Designing a minibinder for recombination protein RecR

One proline in a loop of recombination protein RecR gives our site its character: in the starting model, an isoleucine, a tryptophan and a phenylalanine from the binder all gather around its ring. RecR is a bacterial DNA repair protein, and its partner here is a helical minibinder of 89 residues. All structures and binding changes come from computed interfaces, and none is measured.

The target sequence: MFSPLIKELMESLRCLPGVGPKSAQKMALYLLERDSQGADRLANALRDALDKVGRCATCRTLTEDTECSICLDQARDGTRLCIVETPADVIAMENAGSFDGRYFVLLGHLSPIDGIGPEELGLDRLENLVRNTDVEEVIIATNSTIEGEATSHYISELLKPLNIELSRLAQGVPMGGELEYVDGNTLALALKGRKKL

The starting binder: GRWERIYEATENPEAKRRVGALLRQMADEQDAKVDEWLAKAAAGDDLGEKYEAEIRLIVEWFDVEYKARRKMRAVLREHGLEHIDRAHR

In silico complex, binder last:
Amino acid sequence: MFSPLIKELMESLRCLPGVGPKSAQKMALYLLERDSQGADRLANALRDALDKVGRCATCRTLTEDTECSICLDQARDGTRLCIVETPADVIAMENAGSFDGRYFVLLGHLSPIDGIGPEELGLDRLENLVRNTDVEEVIIATNSTIEGEATSHYISELLKPLNIELSRLAQGVPMGGELEYVDGNTLALALKGRKKL
Amino acid sequence: GRWERIYEATENPEAKRRVGALLRQMADEQDAKVDEWLAKAAAGDDLGEKYEAEIRLIVEWFDVEYKARRKMRAVLREHGLEHIDRAHR
Repeated sequence: MFSPLIKELMESLRCLPGVGPKSAQKMALYLLERDSQGADRLANALRDALDKVGRCATCRTLTEDTECSICLDQARDGTRLCIVETPADVIAMENAGSFDGRYFVLLGHLSPIDGIGPEELGLDRLENLVRNTDVEEVIIATNSTIEGEATSHYISELLKPLNIELSRLAQGVPMGGELEYVDGNTLALALKGRKKL
Repeated sequence: GRWERIYEATENPEAKRRVGALLRQMADEQDAKVDEWLAKAAAGDDLGEKYEAEIRLIVEWFDVEYKARRKMRAVLREHGLEHIDRAHR
């Protein structure tokens, strides 16, 4: 029977995706018994990130600043906007090295069950961004899942009246796959072969 | 959800009544879409047809919300209550 503090640590670790009761127990005991310096660094990093990291006022990716470095980079092609579900997807696209436009991060996908709709995804801000800037093409790079495709369809209908070119990443991205885990060569080919909507 | 909170925050009796009616209509239409979706999920026979139908139903479910949202905002505007919408964004 674990002490209250150990139980609280174990329960807290379960906030992480993919971490069940057995994994949380292994992690908690490892941190306390084998790597207390690592545990201390983790605690400080979590606190600092929560205090200092926020959302870019323009694209909503994670940043310590009011606007992220991508949105402020005037060398980027401001006529192309790539819509992704998460900040991790921005990192994946940047690591692929084939896209020089800017991003909009939805922070999720449409989910009636979870109550995540267009307002939670910031689609009013997306529409305003497209209206008020020189965007000529929007590339919808939501995940190849039912929810990601539904989100893509909804955004396409929302933006269609704005007389911009809409496209969807090419079919080289596997069904059920998350953009974050797609290798860079596959992302580059998907961008080059993107499907006009 | 957000619009239920807006409803609770609306103190003008006529505006509250009108927003409430629109919320009820929205819920009824959305429940119908969910029922249709669950029926197709329970059938489970053609993955391609089921996949496309689920995408369409999710889109239509939120289209119901979009149309209702526009009507509710119009009600708030008619009563000079647009600030309630902004306060709950």

The binder works mainly through its third helix. Its Y51, E54 and I55 lie against target I146, its I58 and V59 meet target A150, and its I58, W61 and F62 surround that target proline, P112. Binder R69 and R73, with R2 from the first helix, form salt bridges to target E119. Each candidate carries one replacement in the current lead, the best design so far, and is compared with it.

We begin with F62→Y on the binder, which is predicted to bind the target more loosely. The phenylalanine nestles among target L110, S111, P112, I116, G117 and P118, whereas the tyrosine variant cannot be placed reliably. The added hydroxyl may lack room or a hydrogen-bond partner there. F62 stays.

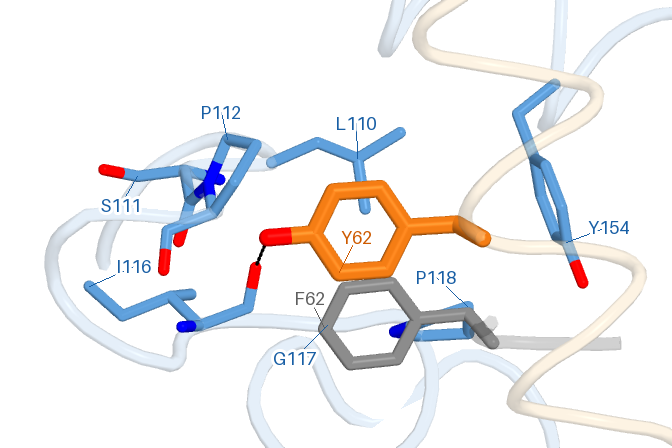
F62→Y, with the old side chain in gray, the new one in orange, and target L110, S111, P112, I116, G117, P118 and Y154 in blue. These views use one predicted model apiece and draw its polar contacts as dashes; the text follows the consensus of the predictions, so the two can differ.

With V59→Y, the binder is expected to associate less readily than the current lead. The valine rests against target A150, and no dependable binding geometry emerges for the tyrosine. Facing an alanine lets a helix approach closely, so a large ring plausibly does not fit.

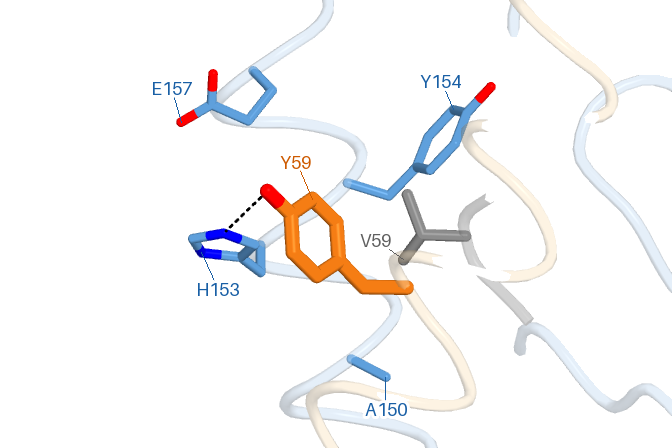
V59→Y beside target A150, H153, Y154 and E157.

The Y51→R candidate is predicted to bind far more strongly. The tyrosine leans on target I146 and M175. Arginine gives up M175, keeps I146 and adds a hydrogen bond to the backbone of target S144. The gain probably reflects its two-part chemistry, with a hydrocarbon stem for the isoleucine and a polar tip for the loop backbone. This candidate becomes the current lead.

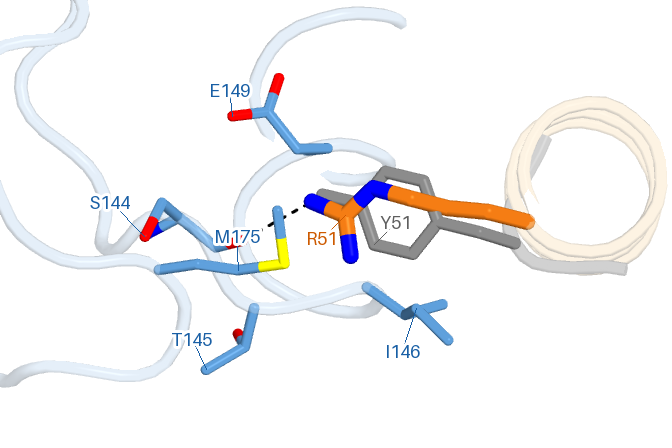
Y51→R with target S144, T145, I146, E149 and M175.

As for Y66→L, the prediction is looser binding. Tyrosine and leucine both only graze target Y154. Elsewhere, target H153 exchanges its contact with binder I55 for one with binder V59. The helix may sit a little differently, but these contacts do not clearly explain the loss. The lead is unchanged.

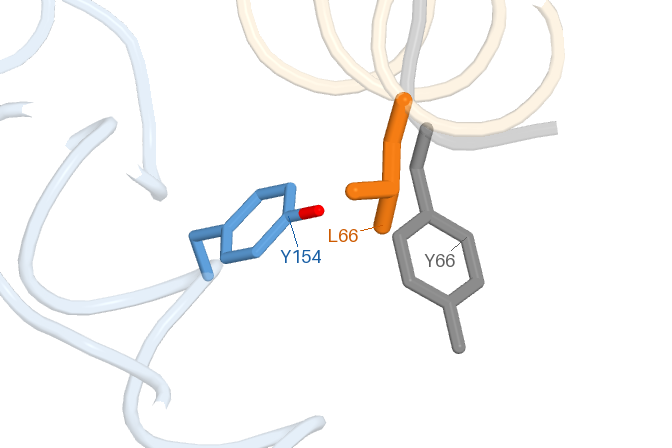
Y66→L near target Y154.

Carrying I55→F, the binder is modelled as associating far less readily than the current lead. The isoleucine fits against I146, E149, A150 and H153, along one face of a target helix. With phenylalanine, the binder's position becomes uncertain. A broad, rigid ring is likely the wrong shape for this space.

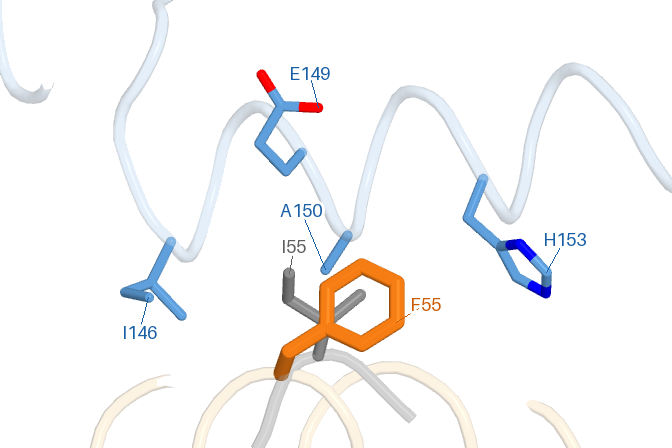
I55→F against target I146, E149, A150 and H153.

The W61→M candidate is expected to bind less strongly. Tryptophan lies against target P112, while methionine scarcely reaches it. Proline rings associate well with flat aromatic faces, and a flexible, narrow side chain probably makes a poor substitute even though it is hydrophobic.

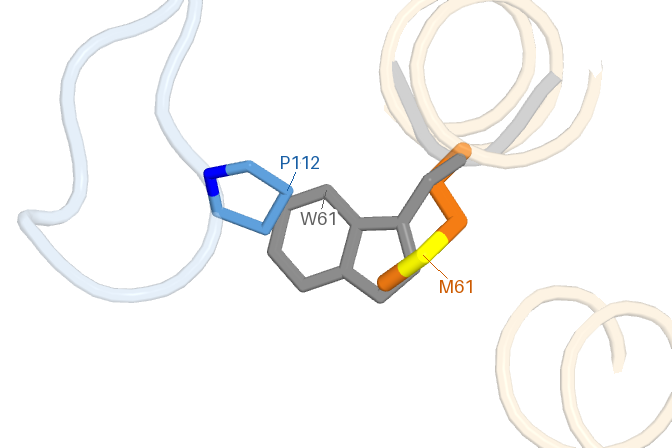
W61→M next to target P112.

For Y66→V, the model predicts tighter binding. The tyrosine's glancing touch on target Y154 gives way to valine packing against target P118. Binder R89 gains a salt bridge to target E119, while binder R69 loses its packing against that residue. Binder D63 and E65 also come close to like charges, target E157 and E120 respectively.

Leucine is also smaller than tyrosine and nonpolar, yet it fares worse, so those properties alone cannot be the reason. The benefit may come from the P118 contact, which leucine does not make, and the adjustments around it. The current lead now carries Y51→R/Y66→V.

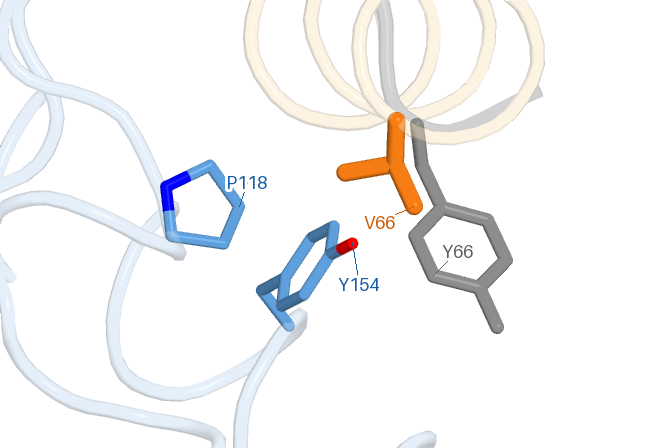
Y66→V with target P118 and Y154.

With I55→M, predicted association is far weaker than for the current lead. In this lead the isoleucine contacts target I146, E149 and A150, and the methionine variant has no trustworthy placement. The two side chains are similar in volume and both nonpolar, which suggests that the compact, branched shape of isoleucine matters.

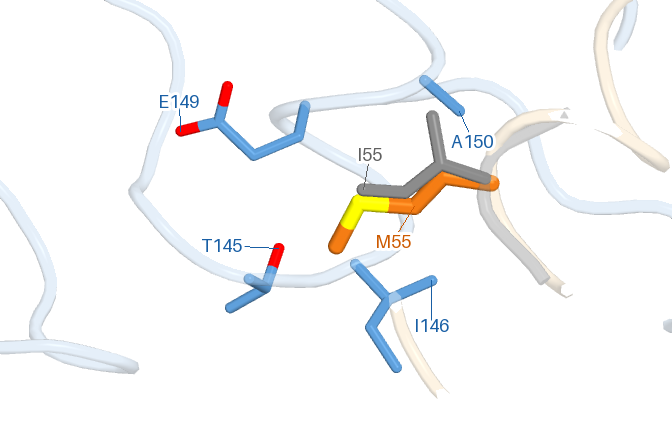
I55→M, with the variant laid onto the earlier design's pose, beside target T145, I146, E149 and A150.

The I55→Y candidate is computed to bind far less strongly. The isoleucine's fit against target I146, E149 and A150 again gives way to an uncertain complex. Tyrosine presumably shares the shape problem of phenylalanine, and its hydroxyl offers no rescue. We keep I55.

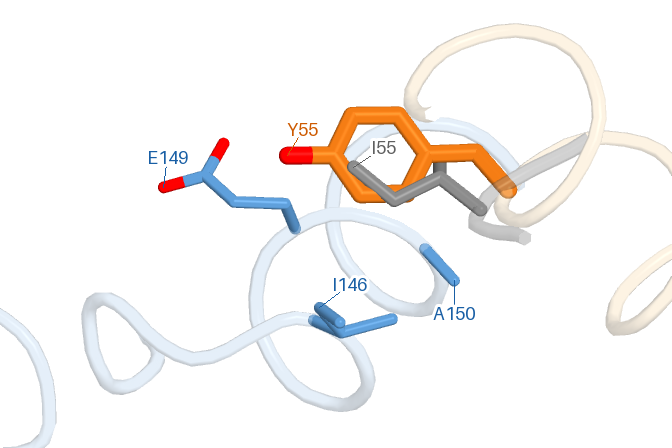
I55→Y against target I146, E149 and A150.

As for W61→Y, it is predicted to bind about as tightly as the current lead. Tyrosine preserves the contact that tryptophan makes with target P112. Set beside the methionine result, this suggests that the proline needs an aromatic face and that a single ring is enough. With no clear gain, W61 remains.

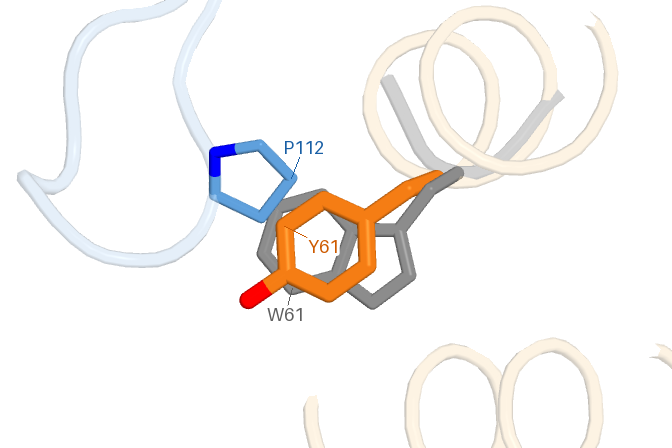
W61→Y next to target P112.

Bearing R89→Q, the binder is expected to associate about as readily as the current lead. The arginine forms a salt bridge with target E119, and glutamine makes no lasting contact. A bridge from the chain's end may be worth little, especially when binder R69 and R73 already serve the same glutamate. The lead keeps R89.

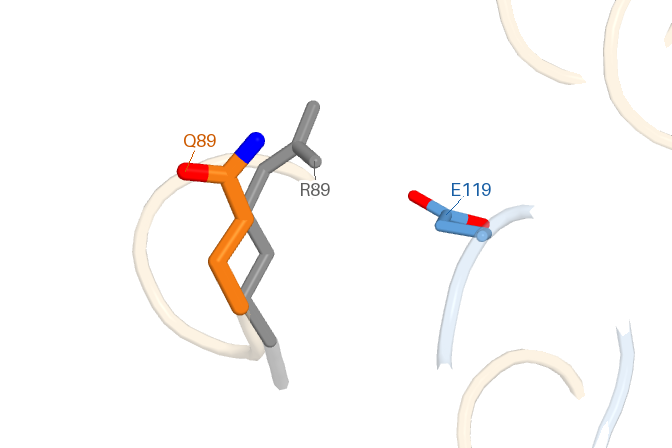
R89→Q near target E119.

The R73→P candidate is predicted to bind far less strongly. The arginine's salt bridge to target E119 disappears, and proline puts nothing in its place. Binder R69 also loses its bridge to E119, binder V66 leaves target P118, and binder D63 moves away from target E157. Proline lacks the backbone NH that a helix uses for hydrogen bonding, so these distant changes suggest a distorted third helix. We cannot separate that effect from the loss of charge.

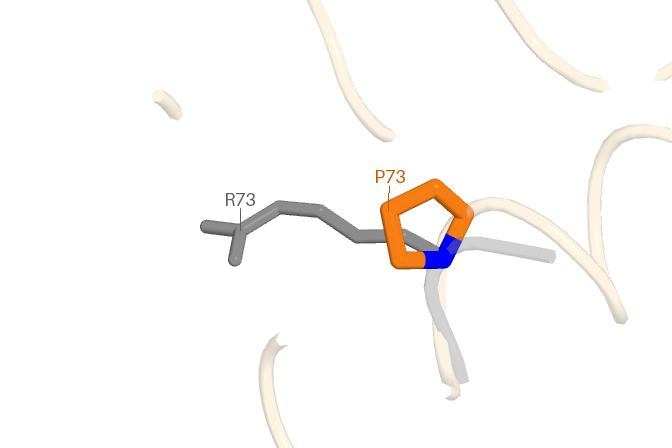
R73→P, with the old binder laid onto the new pose and no target residue close enough to be drawn.

For E65→I, the computed result is looser binding. The glutamate sits near the like charge of target E120, while isoleucine has no stable contact with the target. Binder D63 also draws away from target E157, but binder R69 loses a salt bridge to target E120. One possibility is that E65, a helical turn from R69, helps hold that arginine in place. An apparently repulsive residue can have a second job, and E65 stays.

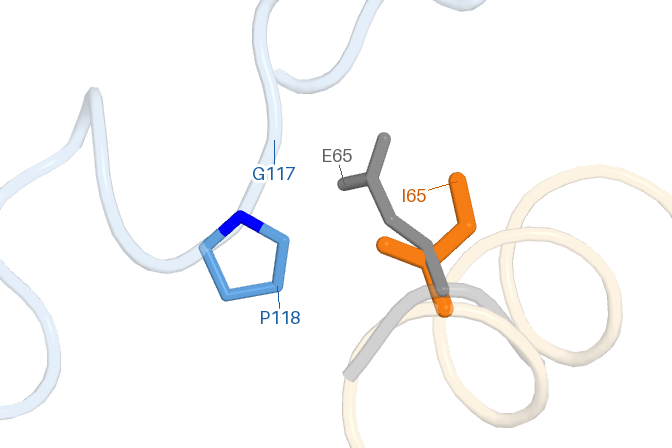
E65→I near target G117 and P118.

With F62→N, the binder is modelled as associating far less readily than the current lead. Phenylalanine spans target L110, S111, P112, I116, G117 and P118, and the asparagine variant yields no reliable complex. A short polar amide probably cannot cover this largely nonpolar surface. Together with the tyrosine result, this points to a need for an entirely nonpolar ring.

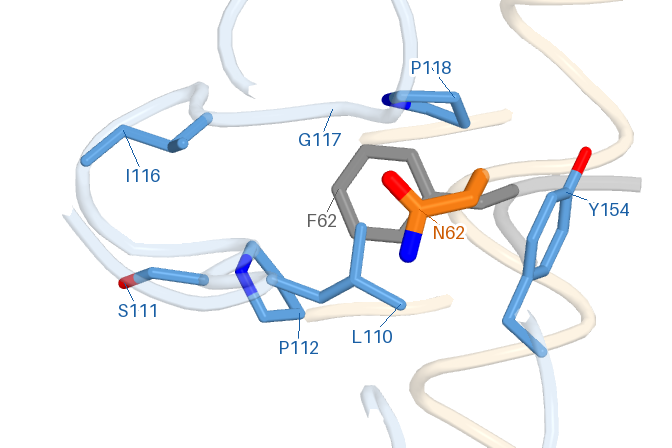
F62→N among target L110, S111, P112, I116, G117, P118 and Y154.

The I58→F candidate is expected to bind far less strongly. The isoleucine reaches both the target loop, at L110 and P112, and the target helix, at A150. The model cannot settle on a placement with phenylalanine, so crowding at this junction is a reasonable inference but no more.

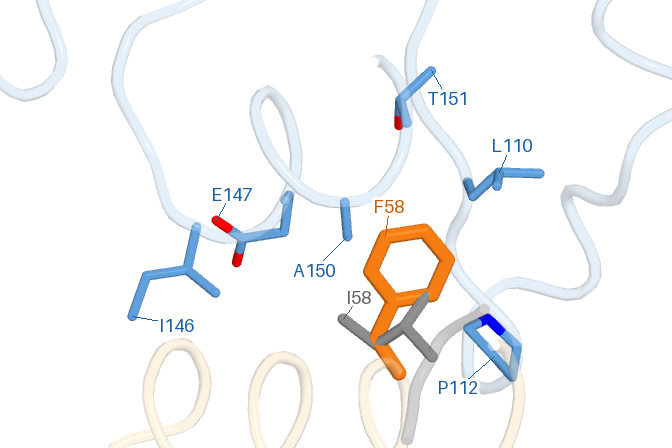
I58→F with target L110, P112, I146, E147, A150 and T151.

Turning to E54→W, we find a prediction of looser binding. Both side chains lie against target I146, so the larger one finds no new partner. Farther off, binder R89 loses its bridge to target E119, and binder D63 is no longer near target E157. Since R89→Q removes that bridge at little cost, the contacts leave this result unexplained.

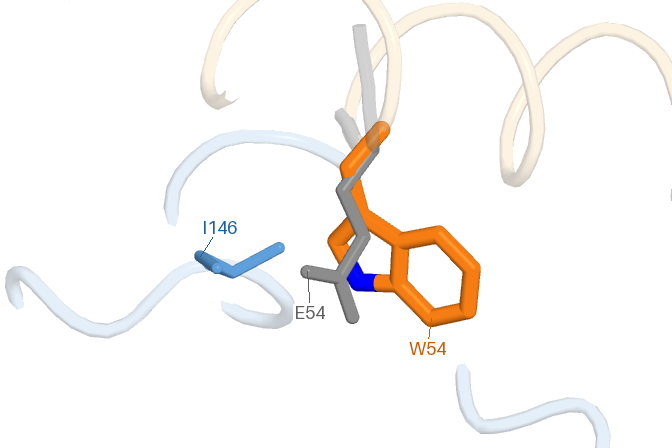
E54→W beside target I146.

Carrying D63→K, the binder is predicted to associate more readily than the current lead. Aspartate places a negative charge near target E157, and lysine turns that encounter into a salt bridge. Binder R56 gains a bridge to E157 too, although binder E60 now brings its own negative charge close. Better charge matching is the likely source of the gain, and K63 joins the lead.

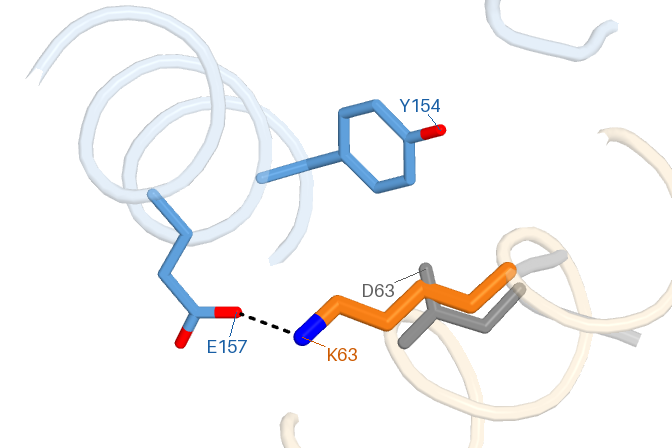
D63→K with target Y154 and E157.

The E52→R candidate is expected to bind about as strongly as the current lead. Neither glutamate nor arginine makes a persistent contact with the target. This charge reversal probably does little because it has no partner to act on, and E52 is retained.

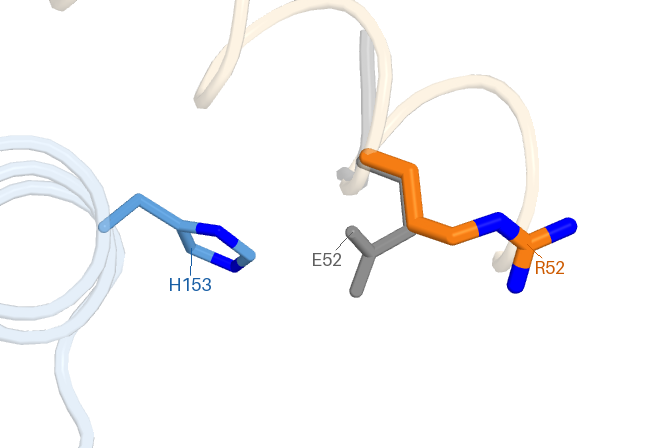
E52→R near target H153.

The best design overall is Y51→R/D63→K/Y66→V. It is predicted to bind far more strongly than the starting binder, and its interface is modelled with confidence.

Its sequence: GRWERIYEATENPEAKRRVGALLRQMADEQDAKVDEWLAKAAAGDDLGEKREAEIRLIVEWFKVEVKARRKMRAVLREHGLEHIDRAHR

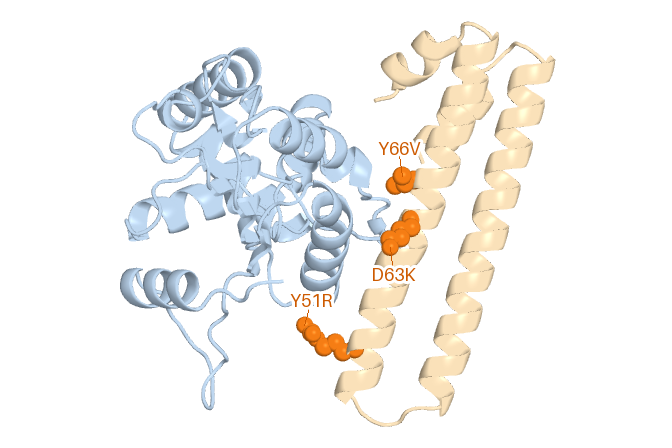
The whole final complex, with the target in pale blue, the binder in pale orange, and the side chains changed by Y51→R/D63→K/Y66→V as orange spheres.

For this face of RecR, the predictions favor a helix with a closely fitted nonpolar center. That means branched isoleucines at binder positions 55 and 58 and a small valine at 59, all around target A150. It also means phenylalanine at 62 against the target loop, an aromatic ring at 61 for target P112, and valine at 66 for target P118. Around this center, they favor polar groups with definite partners: arginine at binder position 51 for the target S144 backbone and I146, lysine at 63 alongside R56 for target E157, and arginines at 69 and 73 for the acidic patch at target E119 and E120.

The predictions argue against large rings at binder positions 54, 55, 58 and 59, methionine at 55 or 61, added polarity at 62, isoleucine at 65, leucine at 66 and proline within the binding helix. Bulk or positive charge alone is not enough: predicted binding improves where a side chain matches the shape and chemistry of the target residue it faces.